A binder for the PPIase FKBP-type domain of FK506-binding protein 4 from Dictyostelium discoideum faces a mixed chemical problem. The site is a pocket of aromatic and aliphatic side chains, bordered by charged residues and by loops with exposed backbone groups. Covering such a surface means burying nonpolar atoms while finding partners for the polar groups that lose their water.

The target sequence was: GKKVGVKYIGKLTNGKTFDSSLRTPFTFRIGIREVIRGWDIGVASMKVGGKRRLTIPADLAYGRSGAPPSIPPNATLIFDVELVSCA

The starting design was a 94-residue minibinder: LPEYRIYIVEKPDGSRLYLVFNKKARRFYLYRENGSVPPGPYPSYGEVGTSPESLERYFASLGRDVRISEANEDLTLEELKNVDFKKLRVKKAD

Predicted structure:
């Protein structure tokens, strides 16, 4: 439930970037399903100042439907994340 | 049949995000104007519903002051793949 700020870049397994927020922290409340499940799991144990690479299978992201056109069906996602705030 | 309902989410500064409801999967996704896909926020269909008013209440519960309108058309998968979000118009009240 804590509010966290994260800088990140998200890529498909082919290296194509589908989203990023490298200058402005992306904020959300952790653990309440506000974001894809892989983020709730992968960010929960991070410490402020920490950096982590999250490899998220489709079942914990956008599933069989994907998010056209940027995220194809059944896509594994790779995020490099930096936790910059936790309140 | 068109399976994607599009909502235009207007922030107080006038900038826009696009909330997309996949009718078949019954899931919401958020797109930036340039088509990128942030990891959230995503309303839960079972808790929020699909009316603009209920979606505005959801965002307000997160402290986000937005106005939400339906776009004037639902999209097929092929149309979504090629969408220019900037060109979508708000559904007319008539």
């Amino acid at each position: 439930g804590k509010k966290v700020g994260v800088k990140y870049i998200g890529k498909l397994t082919n290296g194509k970037t589908f989203d990023s927020s490298l200058r402005t922290p992306f904020t959300f409340r952790i653990g309440i399903r506000e974001v894809i499940r892989g983020w709730d799991i992968g960010v929960a144990s991070m410490k402020v100042g920490g950096k982590r690479r999250l490899t998220i299978p489709a079942d914990l992201a956008y599933g069989r439907s994907g998010a056209p056109p940027s995220i194809p069906p059944n896509a594994t996602l790779i995020f490099d994340v930096e936790l910059v705030s936790c309140a | 049949l068109p399976e994607y309902r599009i909502y235009i989410v207007e922030k107080p500064d006038g900038s826009r995000l696009y909330l997309v409801f996949n009718k078949k999967a019954r899931r919401f996704y958020l797109y930036r104007e340039n088509g990128s896909v942030p990891p959230g926020p995503y309303p839960s269909y079972g808790e929020v519903g699909t009316s603009p008013e209920s979606l505005e209440r959801y965002f307000a519960s997160l402290g986000r002051d937005v106005r939400i309108s339906e776009a004037n058309e639902d999209l097929t998968l092929e149309e979504l793949k090629n969408v220019d979000f900037k060109k979508l118009r708000v559904k007319k009240a008539d």

All structures and binding outcomes described here came from a model, and none was measured.

In the starting complex, a binder loop running from Arg32 to Tyr42 lay across the pocket. The binder's third strand and second helix faced the target loop from Ala61 to Ile71, while binder Leu62 and Arg64 met target Glu34. Each design was made from the current lead, the best binder up to that point, and compared with it. Mutations always refer to the binder.

## Design 1: Arg32Lys and Pro38Tyr

Arg32Lys with Pro38Tyr was predicted to diminish binding. In the binder loop, Arg32 had formed a salt bridge with target Asp19 and a hydrogen bond with target Tyr8, while the Pro38 backbone had hydrogen-bonded to target Tyr62. The mutant could not be placed reliably. Lysine keeps the charge but lacks arginine's broad hydrogen-bonding group, and tyrosine removes proline's backbone restraint, so either mutation could have been responsible.

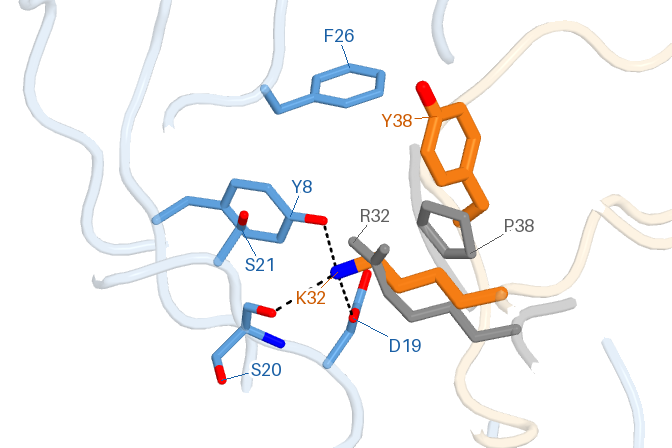
Arg32Lys and Pro38Tyr, with old side chains in gray, new ones in orange, and target Tyr8, Asp19, Ser20, Ser21 and Phe26 in blue. These views use one predicted model apiece and draw its polar contacts as dashes; the text counts only contacts that most of the models share.

## Design 2: Arg27Ala and Arg32Ile

Combining Arg27Ala and Arg32Ile was expected to hurt badly. Arg27, on the binder's third strand, had rested against target Tyr62 and hydrogen-bonded to the backbone of target Ala61 and Tyr62. Neither replacement side chain can make hydrogen bonds, and isoleucine cannot pair with target Asp19. No dependable complex emerged, and the two effects could not be separated.

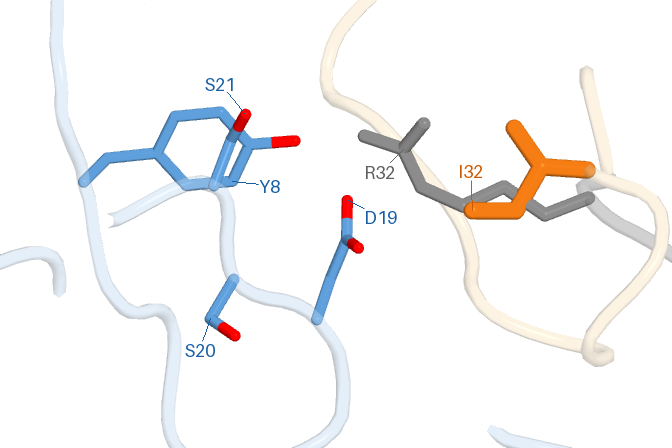
Arg32Ile beside target Tyr8, Asp19, Ser20 and Ser21.

## Design 3: Ser36Val and Pro39Arg

With Ser36Val and Pro39Arg, the design was far less likely to bind, by the model. Binder Ser36 had hydrogen-bonded to target Asp19. Binder Pro39 had nestled among target Tyr8, Phe26, Val35 and Trp39, sharing a backbone hydrogen bond with target Ile36. The new arrangement was uncertain, but a long, charged side chain probably suited that hydrophobic pocket poorly. Losing the serine hydroxyl may also have mattered.

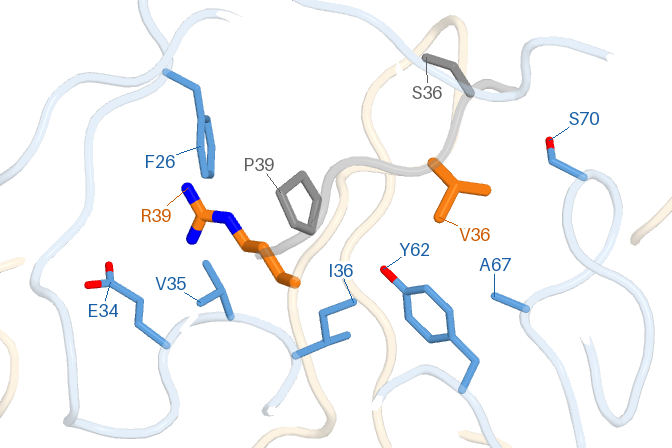
Pro39Arg and Ser36Val with target residues including Phe26, Val35, Ile36 and Tyr62.

## Design 4: Val37Ile and Pro38Glu

Val37Ile and Pro38Glu together were predicted to be very harmful. Binder Val37 had touched target Tyr62, Ala67 and Ile71, and its backbone had paired with that of target Phe18. The model settled on no clear binding mode. Isoleucine may have crowded this space, or glutamate may have loosened the loop and brought a charge near aromatic rings.

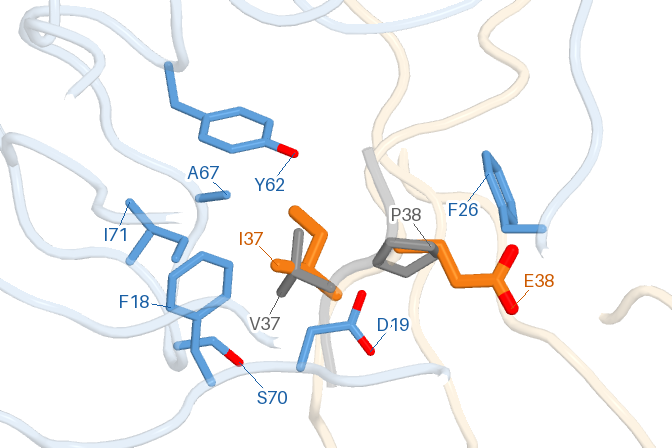
Val37Ile and Pro38Glu near target Phe18, Phe26, Tyr62, Ala67 and Ile71.

## Design 5: Gly40Ala

The single mutation Gly40Ala was expected to hurt. This loop glycine had only grazed target Phe26, Glu34 and Val35, and the mutant's position was uncertain, so contacts did not explain the result. Glycine allows backbone angles that other residues disfavor, and the loop may have needed that freedom or lacked room for a methyl group.

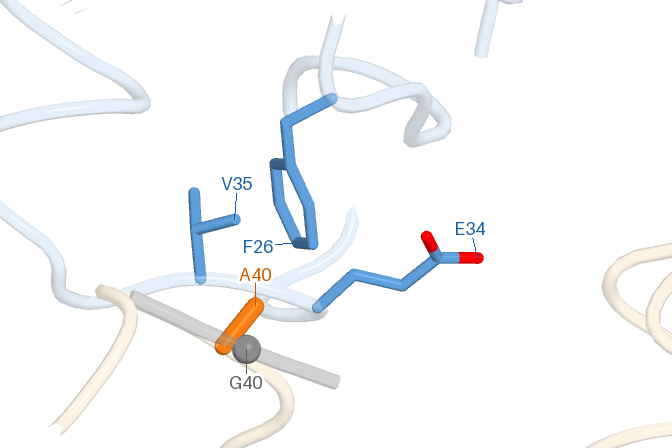
Gly40Ala beside target Phe26, Glu34 and Val35.

## Design 6: Pro38Trp and Arg64Tyr

Pro38Trp paired with Arg64Tyr was predicted to diminish binding sharply. From a separate binder loop, Arg64 had made a salt bridge with target Glu34 and a hydrogen bond to the backbone of target Thr27. Tyrosine cannot supply that charge, and tryptophan put a bulky ring where compact Pro38 had been. Both were plausible causes, though there was no trustworthy structure to check. The starting design remained the current lead.

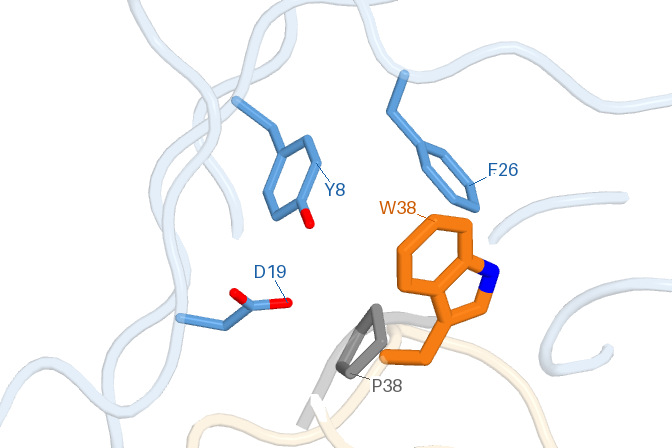
Pro38Trp with target Tyr8, Asp19 and Phe26.

## Design 7: Ser36Gly and Leu80Met

Ser36Gly with Leu80Met was predicted to boost binding, and this design became the current lead. Glycine gave up the serine's hydrogen bond to target Asp19. In the binder's second helix, Met80 only brushed target Pro68 and Pro69, whereas leucine had sat against Pro68.

The gains appeared elsewhere. Binder Tyr4 now met target Pro68, and binder Tyr29 touched target Ala67 and hydrogen-bonded to the backbone of target Gly66. Meanwhile, binder Val37 and Lys81 lost their packing with target Ala67 and Pro69, respectively. The binder may have settled more favorably against this target loop, but neither mutation could be credited alone.

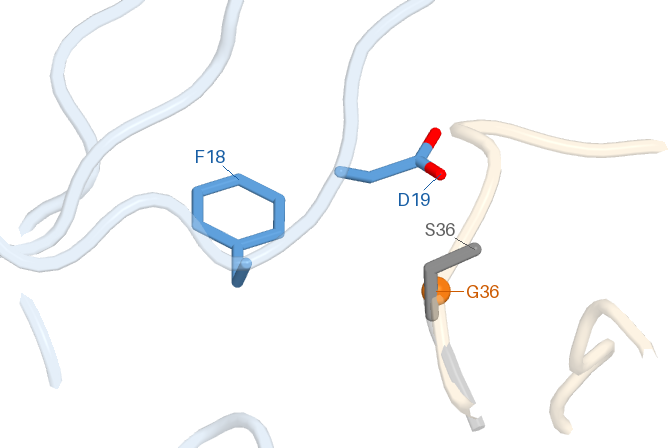
Ser36Gly next to target Phe18 and Asp19.

## Design 8: Arg27Gln

Arg27Gln was predicted to be harmless but offered no advantage, so it was not carried forward. Glutamine exchanged the arginine's contacts with target Ala61 and Tyr62 for a hydrogen bond to target Ser65. A positive charge therefore seemed dispensable here. This hinted that Arg32Ile had been the costlier part of design 2, although alanine at position 27 was never tested alone.

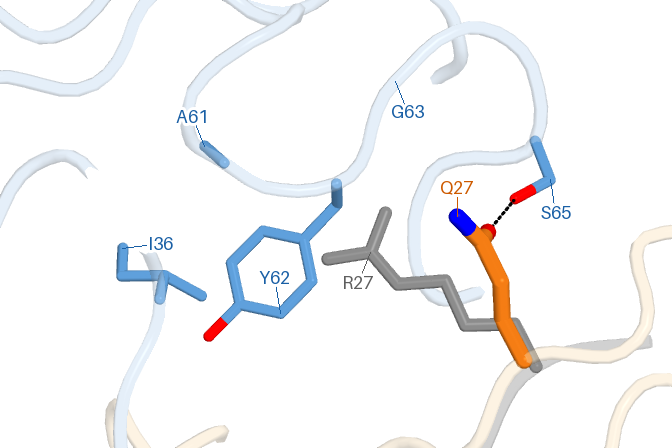
Arg27Gln with target Ile36, Ala61, Tyr62, Gly63 and Ser65.

## Design 9: Arg32Glu

By the model, Arg32Glu made binding much less likely. In the current lead, Arg32 lay against target Asp19, formed a salt bridge with it and hydrogen-bonded to target Tyr8. The mutant had no well-defined placement. Reversing the charge probably turned attraction to the aspartate into repulsion, consistent with the earlier losses in designs carrying lysine or isoleucine here.

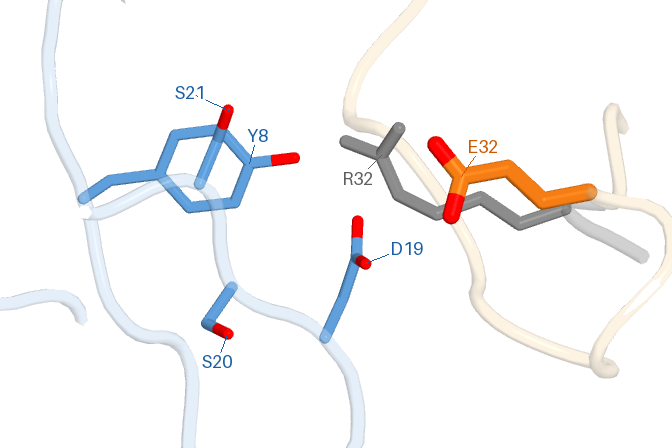
Arg32Glu beside target Tyr8, Asp19, Ser20 and Ser21.

## Design 10: Val37Pro

Val37Pro was expected to hurt severely. Valine had fitted against target Tyr62 and Ile71 while making its backbone hydrogen bond with target Phe18. Proline has no amide hydrogen to donate and restricts the backbone, so it may have disrupted both the pairing and the fit. The predicted complex was too uncertain to confirm this.

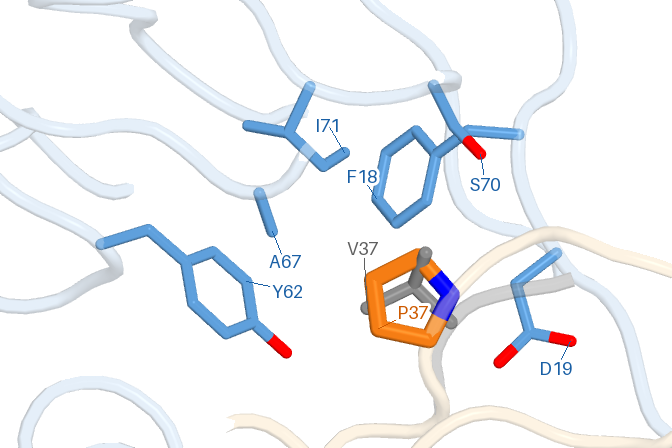
Val37Pro among target residues including Phe18, Asp19, Tyr62 and Ile71.

## Design 11: Tyr4Arg and Arg64Ser

Together, Tyr4Arg and Arg64Ser were predicted to be harmful. Tyr4, on the binder's first strand, had leaned on target Pro68, and binder Arg64 had engaged target Thr27 and Glu34. Neither replacement kept a stable contact. Binder Arg27 also lost its bond to target Ala61 and its packing with target Tyr62. Arginine was probably a poor substitute for a ring against proline, and serine too short to reach the glutamate, but their shares of the loss were unknown.

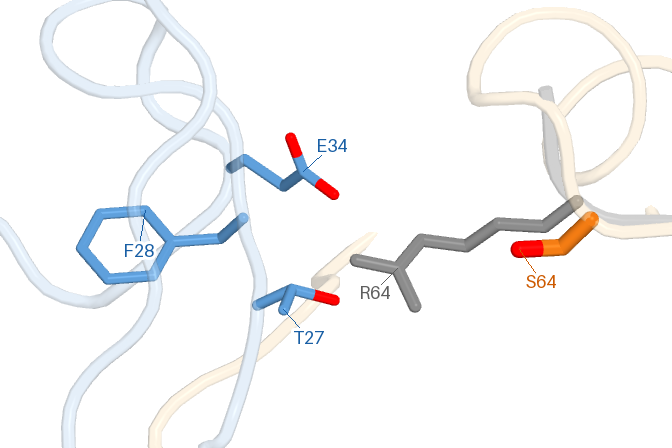
Arg64Ser with target Thr27, Phe28 and Glu34.

## Design 12: Pro39Leu and Lys81Glu

Pro39Leu with Lys81Glu was predicted to diminish binding greatly. Lys81, in the binder's second helix, had only skimmed target Pro69, whereas binder Pro39 had filled the aromatic pocket. Suspicion thus fell mainly on Pro39Leu, although the mutations were not separated and no reliable structure resulted. Leucine is hydrophobic, but it reproduces neither proline's compact shape nor its restrained backbone.

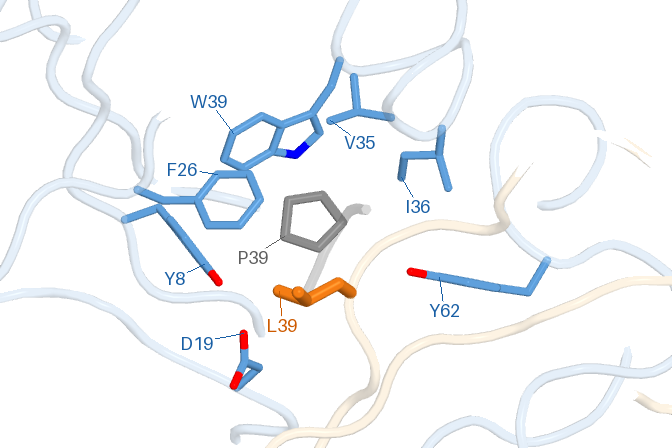
Pro39Leu, overlaid on the current lead's pose, with target residues including Tyr8, Phe26, Val35 and Trp39.

## Design 13: Pro39Ala and Tyr42Leu

Pro39Ala and Tyr42Leu left the design far less likely to bind, by the model. Binder Tyr42 had shared a backbone hydrogen bond with target Glu34 and had both packed against and hydrogen-bonded to target Tyr62. In the mutant, the binder shifted. Ala39 lost the pocket contacts and merely grazed target Asp19 and Tyr62, while Leu42 met target Phe26 and bonded through its backbone to target Tyr62.

Binder Tyr4 and Arg27 lost contacts, and new packing by binder Tyr29 and Arg32 apparently did not compensate. Removing both rings may have deprived the loop of the shapes that held it in register.

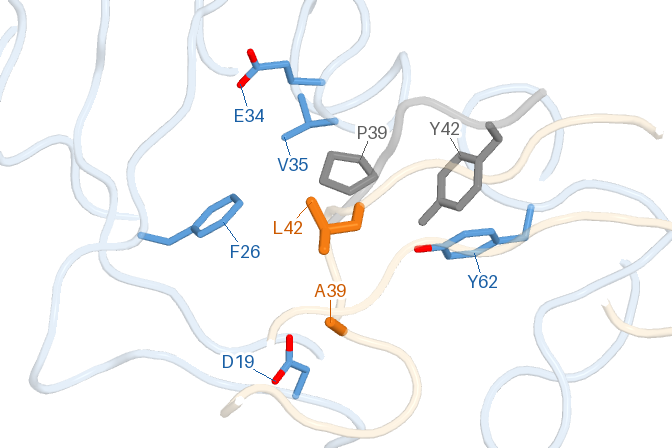
Pro39Ala and Tyr42Leu, with the earlier binder overlaid on the new pose, near target Asp19, Phe26, Glu34, Val35 and Tyr62.

## Design 14: Tyr31Phe and Tyr45Glu

Tyr31Phe with Tyr45Glu was expected to help, and both mutations joined the current lead. On the binder's third strand, Tyr31 had touched target Ala67 and Pro68 and hydrogen-bonded to the Pro68 backbone. Phenylalanine, lacking the hydroxyl, lay against target Pro68 and Pro69. Binder Tyr29 took over the bond to target Pro68 and packed there too, releasing target Ser65 and Gly66. Binder Gly35 lost its bond to target Ser70.

Aromatic faces pair well with proline rings, so this rearrangement may have improved the fit. Binder loop position 45 made no lasting target contact before or after, but an indirect contribution could not be excluded.

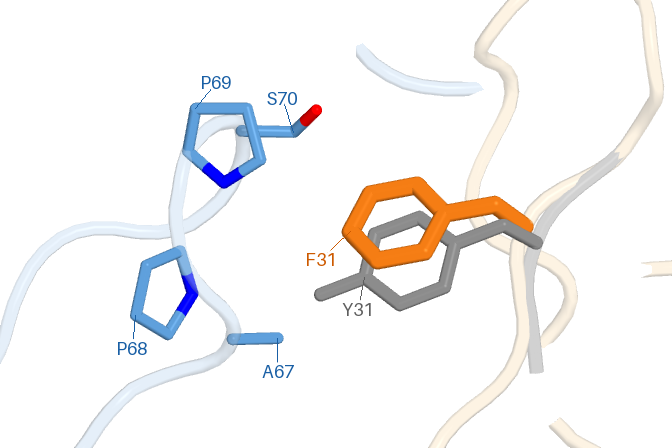
Tyr31Phe alongside target Ala67, Pro68, Pro69 and Ser70.

## Design 15: Pro39Tyr

On its own, Pro39Tyr was predicted to be highly harmful. Tyrosine lost the proline's pocket packing and backbone hydrogen bond, making only glancing contact with target Glu34, Val35, Ile36 and Tyr62. Binder Arg27, Tyr29 and Arg32 lost contacts as well. Since designs with arginine, leucine and alanine here had also fared badly, excess size seemed an incomplete explanation. The pocket probably favored proline's particular ring and backbone geometry.

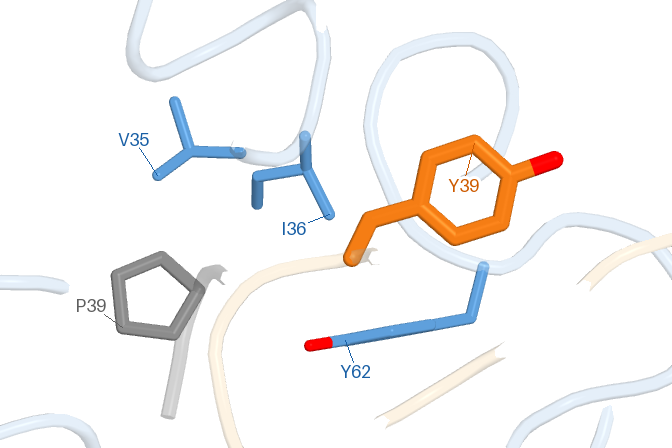
Pro39Tyr, with the earlier binder overlaid on the new pose, beside target Val35, Ile36 and Tyr62.

## Design 16: Val37Ser and Val83Met

Val37Ser plus Val83Met was expected to hurt a great deal. In the current lead, Val37 touched target Ile71 and made backbone hydrogen bonds to target Phe18 and Asp19, while Val83, in a later binder loop, scarcely reached target Pro69. The mutant could not be positioned with confidence. A small polar serine probably sacrificed useful hydrophobic contact, though the longer methionine might also have interfered.

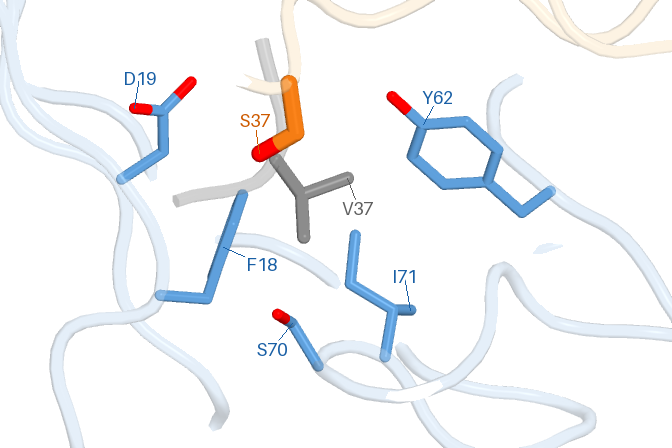
Val37Ser with target Phe18, Asp19, Tyr62, Ser70 and Ile71.

## Design 17: Phe21Leu

Phe21Leu was predicted to boost binding and was kept. Neither side chain at this position on the binder's second strand made steady contact with the target, so direct contacts did not explain the gain. Elsewhere, binder Gly35 regained its bond to target Ser70, binder Pro38 met target Phe26, and binder Tyr42 hydrogen-bonded to the backbone of target Ala61. Binder Arg27, Tyr29 and Val37 lost contacts with target Ala61, Tyr62 and Asp19, respectively. Repacking within the binder may have adjusted how its loop sat in the pocket.

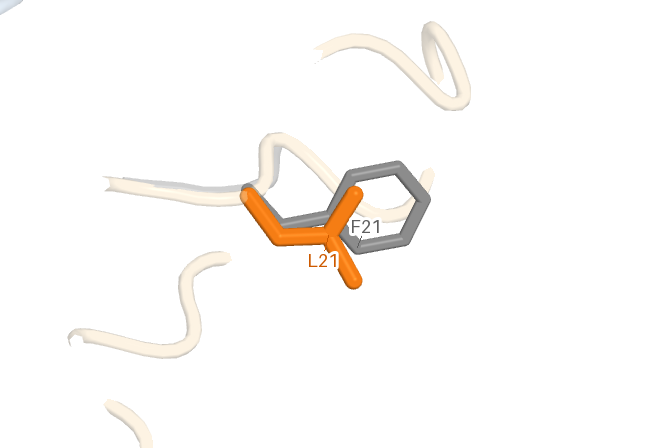
Phe21Leu in the binder, with no target residue near enough to be drawn.

## What the predictions favored

Design 17 was the best overall, carrying Phe21Leu, Tyr31Phe, Ser36Gly, Tyr45Glu and Leu80Met. By the model, it was far more likely to bind than the starting design, and its interface was predicted with confidence.

Its sequence was: LPEYRIYIVEKPDGSRLYLVLNKKARRFYLFRENGGVPPGPYPSEGEVGTSPESLERYFASLGRDVRISEANEDLTLEEMKNVDFKKLRVKKAD

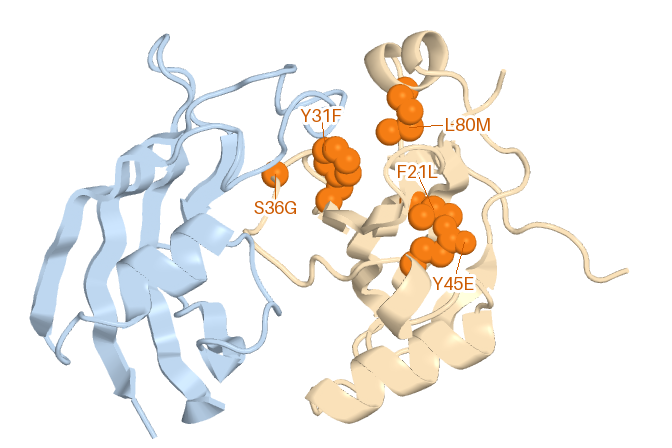
The final complex, with the target in pale blue, the binder in pale orange and side chains that differ from the start as orange spheres.

The predictions favored a precisely shaped binder loop, with proline at 39 in the aromatic pocket and arginine at 32 pairing with target Asp19 and Tyr8. Position 37 was best served by valine, a compact hydrophobic residue with a backbone free to hydrogen-bond, and position 40 by glycine. Binder Pro38, Tyr42 and Arg64 also appeared worth keeping for their contacts with target Tyr62 and Glu34, although each was changed only in combination.

Around target Pro68 and Pro69, the preferred binder surface was aromatic or aliphatic, supplied by Tyr4, Tyr29, Phe31, Leu77, Met80 and Val83. The predictions argued against replacing binder Pro39, reversing the charge at 32, putting proline at 37 or adding a side chain at 40. The predicted gains came from leaving those positions intact and adjusting the residues beside and behind them.